Researcher: A glutamate lying between a lysine and a proline marks this site on the target, a bacterial type II secretion system protein E domain-containing protein. The binder is an antibody Fv, numbered sequentially along each chain.

The target sequence is: MGIEGFLVSSSLIGVLAQRLVRVICPKCKEPYAPPQELVDKVPFLADTVTYYGTGCDECRGTGYRGRTGIFELMVITDEIRRLVLERASSDKIRQEAVAGGMQILRESGMQKVKEGDTTIEEVLRVTQEGA

The starting design is: VH: EVQLQQSGPELVKPGASVKMSCKASGYTFTRFFLHWVKQKPGQGLEWIGYIFAFNNETKYNEKFKGKATLTSDKSSSTAYMELSSLTSEDSAVYYCARTGKLDYWGQGTLVTVSA VL: DIVMTQSPATLSVTPGDRVSLSCRASQSVEYKLHWYRQKSHESPRLLIKYADDLQSGIPSRFSGSGSGSDFTLSINSVEPEDVGVYYCQNDYGLLLTFGSGTKLEIK

The predicted pose of the binder on its target:
Amino acid sequence: MGIEGFLVSSSLIGVLAQRLVRVICPKCKEPYAPPQELVDKVPFLADTVTYYGTGCDECRGTGYRGRTGIFELMVITDEIRRLVLERASSDKIRQEAVAGGMQILRESGMQKVKEGDTTIEEVLRVTQEGA
Amino acid sequence: EVQLQQSGPELVKPGASVKMSCKASGYTFTRFFLHWVKQKPGQGLEWIGYIFAFNNETKYNEKFKGKATLTSDKSSSTAYMELSSLTSEDSAVYYCARTGKLDYWGQGTLVTVSA
Amino acid sequence: DIVMTQSPATLSVTPGDRVSLSCRASQSVEYKLHWYRQKSHESPRLLIKYADDLQSGIPSRFSGSGSGSDFTLSINSVEPEDVGVYYCQNDYGLLLTFGSGTKLEIK
């Protein structure tokens, strides 16, 4: 998410990023463990029962039905405004936001995985930058 | 293909213990729950419990707590059930089966408890 | 524990008959209800999963219906190979309970 469009706005109080993930089909939802390669990337999965949809007529075999949002909100603090005025990189502005308590998209998505709403594969799909 | 291969029949004496196995192939053993089911001759099906090899979580039907012990070995993709303090009431076929909808079943292990 | 009640206990039919087997749960199990057929000296075989979803490889004469606490397995034209015992089973809350079974016989 670029922030260059905010360089002159003093009234901006936050920037919201949203991604949609598919929801596990409630009819065929079952407990499951993620593959080891995902556990290696996301350590909390080692102790977490996760879920998936096995596929049924309700979800047309996909295991998913519906979508839900995952979110990242950057509150525009005085320090964030200063970094924008200094023309700091988007990476530096993001680092400051995270240091100030911003939950990034992937963390928001991981909460949905813990709650059994979506799969780890869905969260990684929408939060993974290009290869 | 998914297969659950169970150990062979056991003839055991009352008061002894027996340990049987269920070897999984054709899928990733640690990713699914494995259930154990009892069937006495000419009778219905009783759920014993499950093991989740991923984290070794077990859960038992209250009737089988203290009777059955479920373990697994991830390296060999094998689940085990030990039955203790055997009586004639334990003479049955014992199945392992995969997931809550029991989509794949082992062939069963016959346990005969005889003096 | 959820009690699964099957009826009738035994059903004697003629090939070609349409039959229905009943399964009732003592509380709602939502869609977590599955049906099996067990032929003599064999492991049970999954027929219907999630109340109404026909398992791959099972003939279309089998169907399931219901949700919550009342469920039905139907066979629209019984064939001789359908002889066996039919069980319903729920896995609600990761606990499994079986019904007592319905024995299907050919007259």

Modeller: That glutamate is target E30. The structures and binding outcomes here are all predictions, with no affinity measurements behind them. Each mutant is built on and compared with the reference, the best design so far.

Researcher: Heavy F52, in CDR-H2, rests against target A33 and V49. What does F52I do?

Modeller: Predicted affinity stays about level, so the reference stands. Isoleucine keeps target A33 but loses V49, while heavy R31 gains a salt bridge to target E121. The full ring appears dispensable.

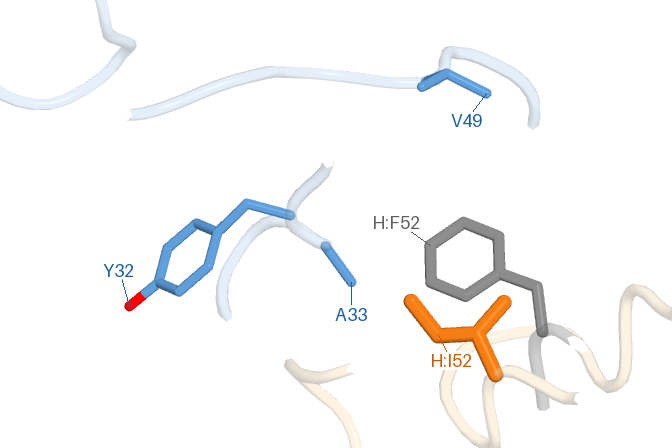
Heavy F52I beside target Y32, A33 and V49, with the old side chain gray, the new one orange and target residues blue. Only one of the repeated predictions is pictured each time, with dashes for its possible hydrogen bonds; a bond that most other predictions lack is treated as absent in the text.

Researcher: Light D53, in CDR-L2, touches target C56 and hydrogen-bonds to the backbone of D57, close to that residue's negative charge. What about D53E?

Modeller: It is predicted to improve binding and becomes the reference. Glutamate keeps those interactions, adds packing against target K27 and D57, and forms a salt bridge with K27. Its extra methylene probably brings the lysine within reach, although the like charge remains nearby.

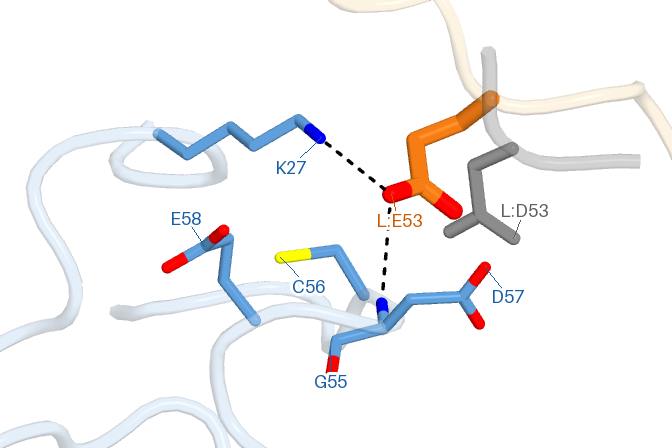
Light D53E with target K27, C56 and D57.

Researcher: In the same loop, light Y50 lies against target K27 and C28 and hydrogen-bonds to E30 and T54. How does Y50D fare?

Modeller: The modelled interaction gets much weaker, and the mutant is set aside. It has no reliable placement from which to read contacts. In this reference, the remaining interface may be unable to offset losing the tyrosine and gaining a negative charge near target E30.

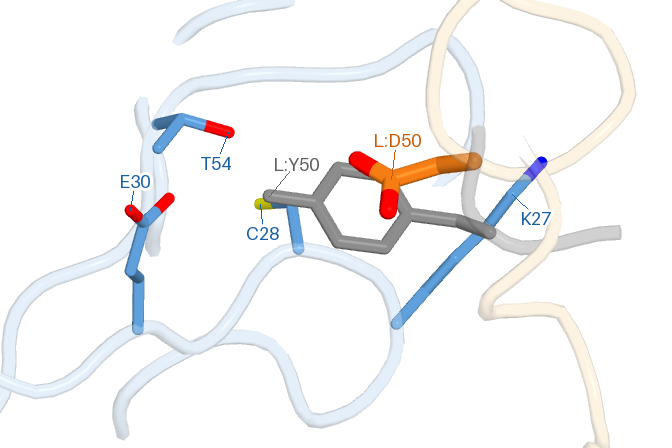
Light Y50D with target K27, C28, E30 and T54.

Researcher: Heavy G100, in CDR-H3, makes no consistent contact with the target. What happens with G100F?

Modeller: Predicted binding is essentially unchanged, and the reference keeps glycine. The ring meets target P31, but light K32 loses its hydrogen bond to the backbone of target K29. The gain and loss may cancel.

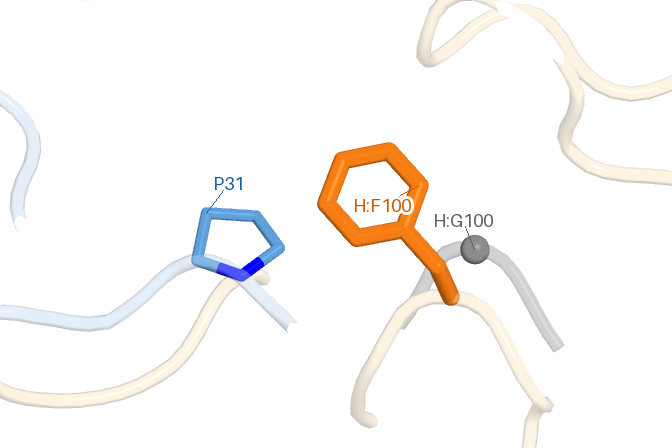
Heavy G100F with target P31.

Researcher: Heavy F33 in CDR-H1 touches target P31, and light Y31 in CDR-L1 touches target K27. Suppose heavy F33Y comes with light Y31F?

Modeller: That pair is expected to hurt badly and is not kept. One ring gains a hydroxyl and the other loses one, but the binding geometry becomes uncertain, so contacts cannot explain the drop or assign it to either substitution.

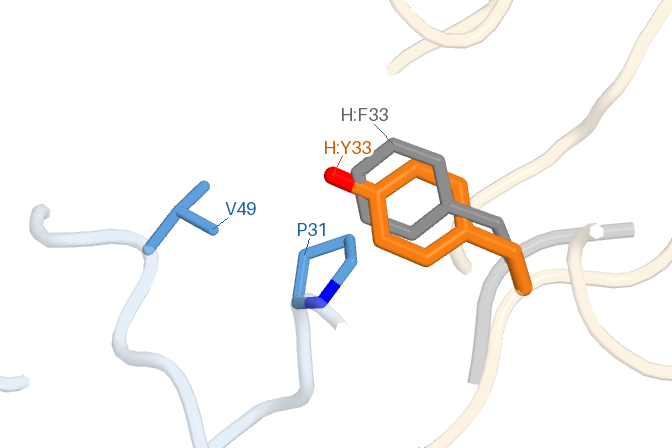
Heavy F33Y with target P31 and V49.

Researcher: Consider heavy F32K and F33L with light K32G and Y50I. The phenylalanines touch target Y52 and P31 respectively, the lysine bonds to the target K29 backbone, and the tyrosine contacts target K27, C28, E30 and T54.

Modeller: Predicted affinity decreases sharply, leaving the reference in place. No dependable complex emerges. Removing three aromatic rings plausibly strips away too much packing, though the individual effects cannot be separated.

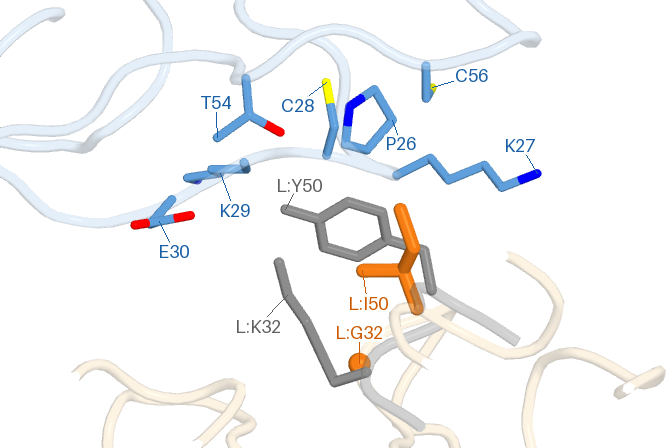
Light Y50I and K32G with target K27, C28, K29, E30 and T54.

Researcher: Heavy K101 in CDR-H3 forms a salt bridge with target E30, and light L94 in CDR-L3 leans on target P31. What of heavy K101T plus light L94M?

Modeller: Together they are predicted to impair binding greatly, and neither is retained. The antibody's position is unresolved. Threonine may be too short to engage target E30, but the methionine could also contribute.

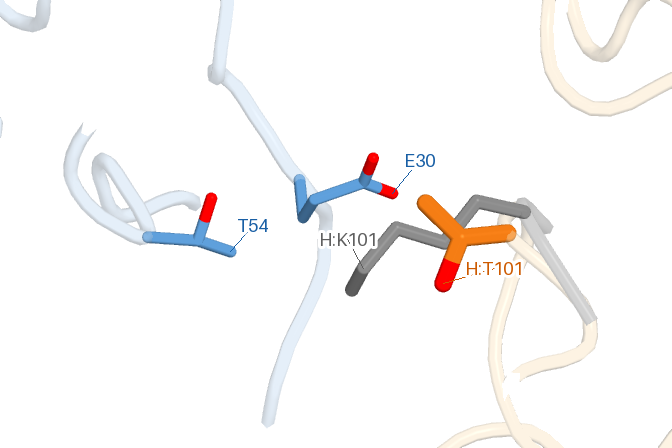
Heavy K101T with target E30 and T54.

Researcher: Light D52, in CDR-L2, makes a salt bridge to target K27. What does D52E bring?

Modeller: A large decrease in predicted affinity, so aspartate stays. There is no trustworthy bound arrangement to inspect. Since charge is conserved, length is the likely problem: the extension that suits light position 53 may misplace the carboxylate here.

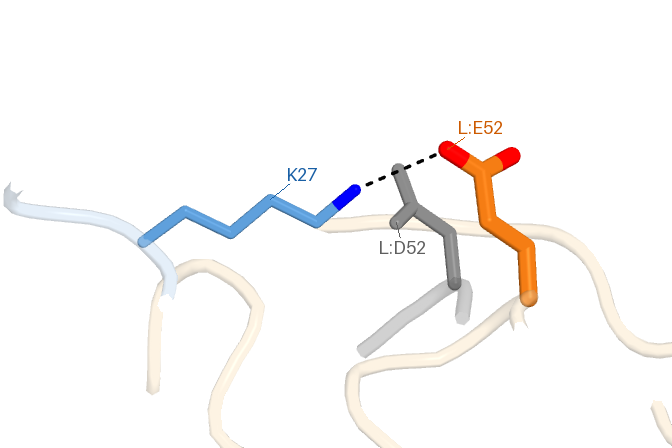
Light D52E with target K27.

Researcher: Heavy R31, in CDR-H1, lies along target Y32, A33 and P35 and hydrogen-bonds to the A33 backbone. What if heavy R31W and F32M join light K32D and D52Q, whose original residues contact target Y52, K29 and K27 respectively?

Modeller: The modelled interaction gets far weaker, and the reference holds. The mutant finds no convincing orientation. Added bulk and altered charges could disrupt polar contacts on both chains, with no single substitution identifiable as the cause.

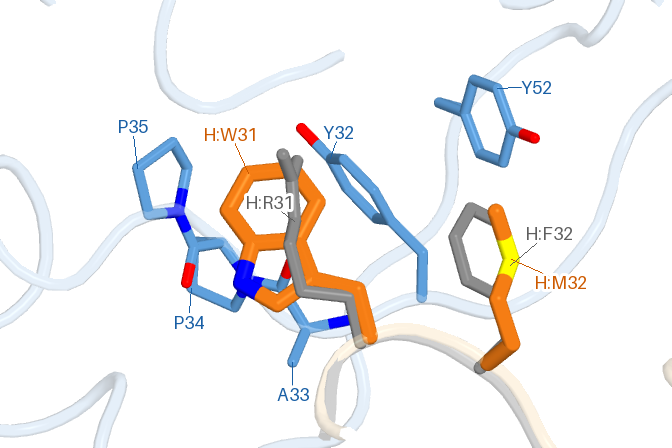
Heavy R31W and F32M, laid onto the earlier design's pose, with target Y32, A33, P35 and Y52.

Researcher: How about heavy R31K with heavy N55S? The arginine contacts target Y32, A33 and P35, while the CDR-H2 asparagine only grazes target A46 and D47.

Modeller: This is expected to hurt severely and is dropped. New contacts cannot be assigned with confidence. Lysine keeps the charge but lacks arginine's flat, hydrogen-bonding guanidinium group, which may matter, although the serine clouds that reading.

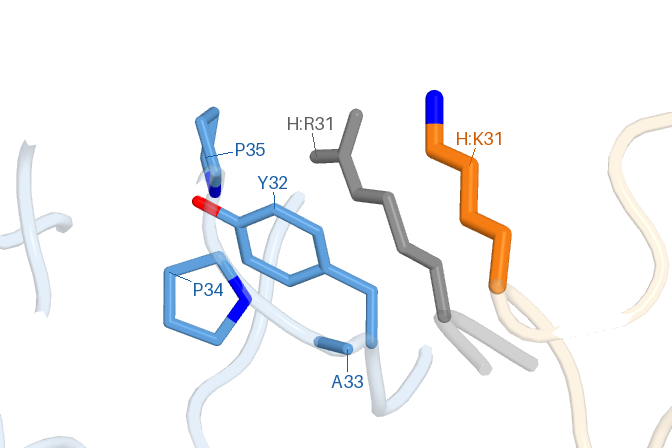
Heavy R31K with target Y32, A33, P34 and P35.

Researcher: And heavy R31E alone, replacing the arginine on that same target stretch?

Modeller: Predicted affinity falls steeply, so arginine remains. The complex is poorly defined, but this mutant does isolate the position. With the other replacements, it suggests that arginine's shape and hydrogen-bond donors matter, perhaps along with its charge.

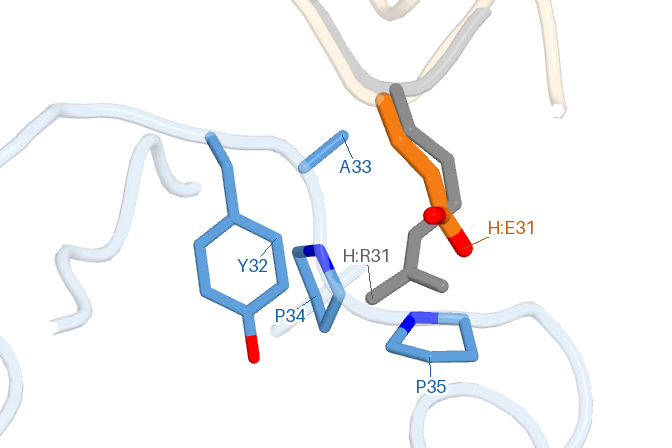
Heavy R31E with target Y32, A33, P34 and P35.

Researcher: Take heavy F52E with light Y31E, K32V and E53N. In the reference, heavy F52 touches target Y32, A33 and V49. Light Y31 meets target K27, light K32 bonds to target K29, and light E53 spans target K27, C56 and D57.

Modeller: The combination is predicted to impair binding heavily and goes no further. It settles into no clear binding mode. Exchanging two packing rings for carboxylates, which are costly to bury, while removing a salt bridge may be too much at once.

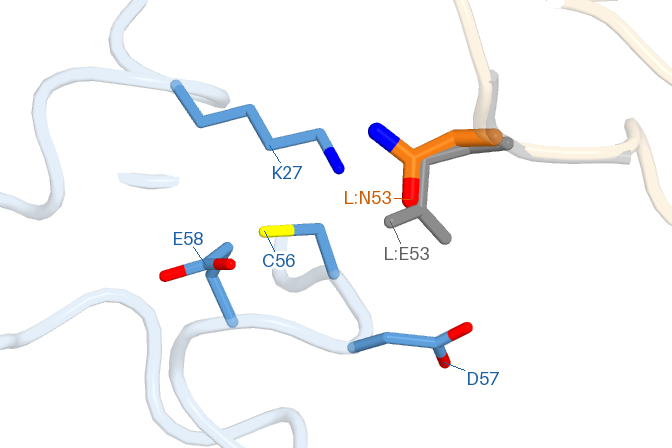
Light E53N, laid onto the earlier design's pose, with target K27, C56, D57 and E58.

Researcher: What about heavy F33Y with heavy N55T, where the phenylalanine rests on target P31 and the asparagine brushes target A46 and D47?

Modeller: The modelled interaction weakens greatly, and the reference is unchanged. With the placement in doubt, contacts offer no explanation. Threonine's branching might strain the loop, or the hydroxyl might fit poorly in these surroundings, but neither is isolated.

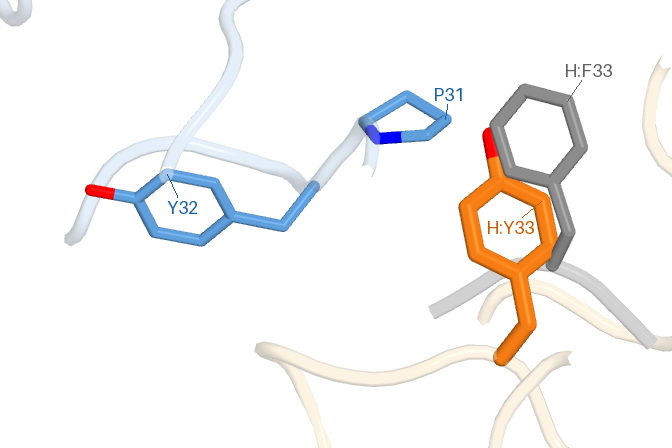
Heavy F33Y with target P31 and Y32.

Researcher: Suppose heavy F33Y, F52L, G100F and K101H come together. Heavy F33 touches target P31, heavy F52 covers target Y32, A33 and V49, the glycine has no regular partner, and the lysine pairs with target E30.

Modeller: Predicted affinity increases, and this becomes the reference. Heavy Y33 touches target P31 and Y32, while heavy L52 keeps only target A33. Heavy F100 lies against target P31 and hydrogen-bonds through its backbone to target E30, which heavy H101 now holds by a hydrogen bond in place of the salt bridge.

Elsewhere, heavy R31 pairs with target E121, heavy F54 reaches target Q36, and heavy N55 bonds to the target A46 backbone. Light K32 loses its backbone bond, and light E53 its packing against target K27. The substitutions may cooperate around target E30 and P31, since heavy G100F alone makes little predicted difference.

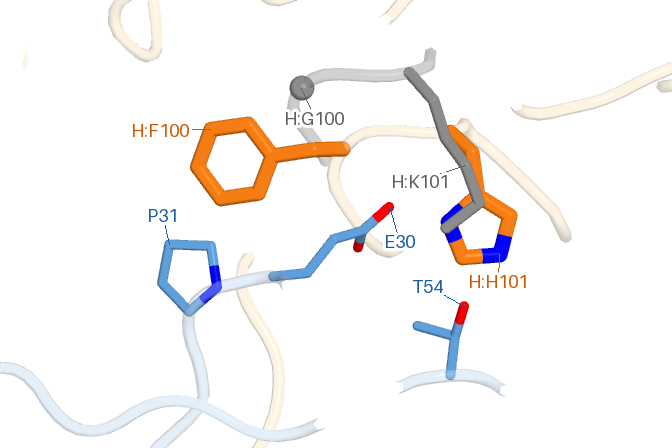
Heavy K101H and G100F with target E30, P31 and T54.

Researcher: Heavy T99, in CDR-H3, skims target E30 and Y52. Light Y50 touches target K27 and C28 and bonds to E30 and T54. What does heavy T99S with light Y50D do?

Modeller: The pair is expected to help, and both enter the reference. Light D50 touches only target C28, and heavy S99 just brushes target E30. Light K32 regains its bond to target K29, heavy F100 adds packing against target E30, and heavy F32 shifts from target Y52 to Y32. Target Y32 loses its hydrogen bond with heavy R31 and its contact with heavy Y33.

Light Y50D alone is strongly unfavorable in the earlier reference, so context evidently matters. The remodelled CDR-H3, possibly including the serine, may make the tyrosine unnecessary.

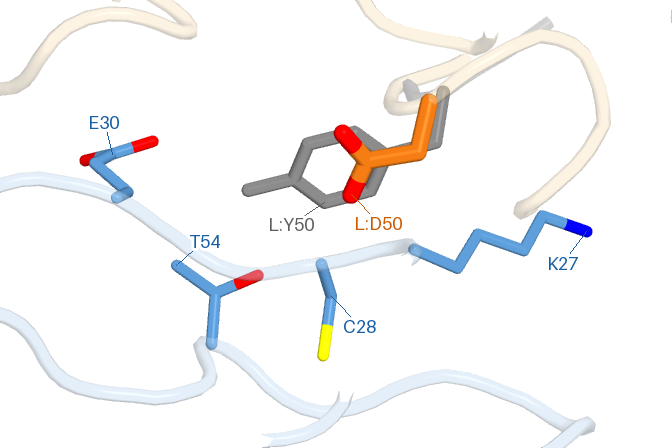
Light Y50D with target K27, C28, E30 and T54.

Researcher: Heavy Y33 sits on target P31, and the framework residue light K49 hydrogen-bonds to target T54 and the G55 backbone. What follows from heavy Y33W with light K49H?

Modeller: Predicted affinity drops a long way, so neither is adopted. Tryptophan covers target P31, Y32 and V49, but histidine scarcely reaches target T54 and G55. Heavy R31 gains a hydrogen bond to target Y32 while losing P34 and E121, and heavy F54 loses its backbone bond to target Q36. The wider ring contact probably cannot repay the lost polar interactions, though either substitution could be responsible.

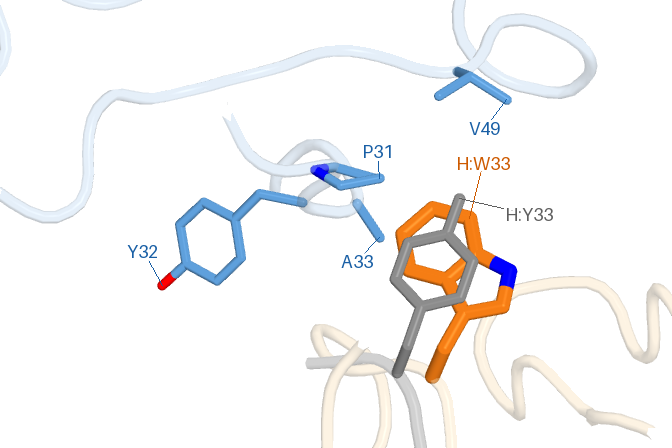
Heavy Y33W with target P31, Y32, A33 and V49.

Researcher: Which design comes out best overall?

Modeller: The one carrying heavy F33Y, F52L, T99S, G100F and K101H with light Y50D and D53E. Its predicted binding is far better than the starting design's, and its interface is modelled with moderate confidence.

Its sequence is: VH: EVQLQQSGPELVKPGASVKMSCKASGYTFTRFYLHWVKQKPGQGLEWIGYILAFNNETKYNEKFKGKATLTSDKSSSTAYMELSSLTSEDSAVYYCARSFHLDYWGQGTLVTVSA VL: DIVMTQSPATLSVTPGDRVSLSCRASQSVEYKLHWYRQKSHESPRLLIKDADELQSGIPSRFSGSGSGSDFTLSINSVEPEDVGVYYCQNDYGLLLTFGSGTKLEIK

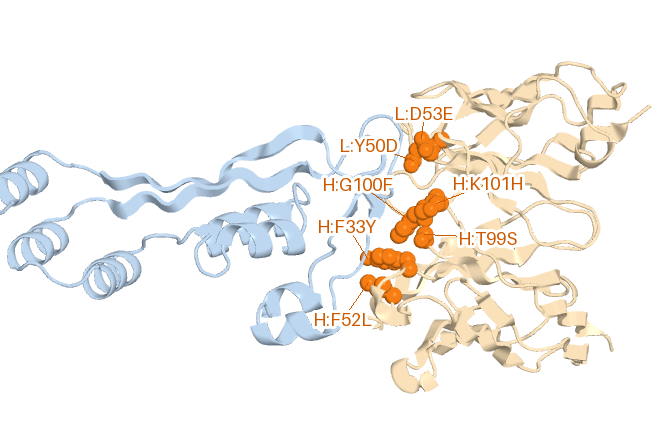
The whole final complex, with the target pale blue, the binder pale orange and side chains that differ from the start as orange spheres.

Researcher: So what does this target want from a binder?

Modeller: The predictions favor hydrogen-bond partners for target E30, here heavy H101 and the heavy F100 backbone, and hydrophobic surfaces around target P31, from heavy Y33, heavy F100 and light L94. On one flank they favor arginine at heavy 31, engaging the target A33 backbone and E121. Heavy F54 supplies a ring against target V39 and L45, while a smaller hydrophobic residue suffices at heavy 52.

On the other flank they favor acids of particular lengths: aspartate at light 52 for target K27, and glutamate at light 53 beside target C56. Lysines at light 32 and 49 donate hydrogen bonds to the target backbone.

They argue against reversing the charge at heavy 31, lengthening light 52, or removing several contacting rings together. Heavy F33Y and light Y50D are favored only in particular combinations, so neither should be transferred without its accompanying substitutions.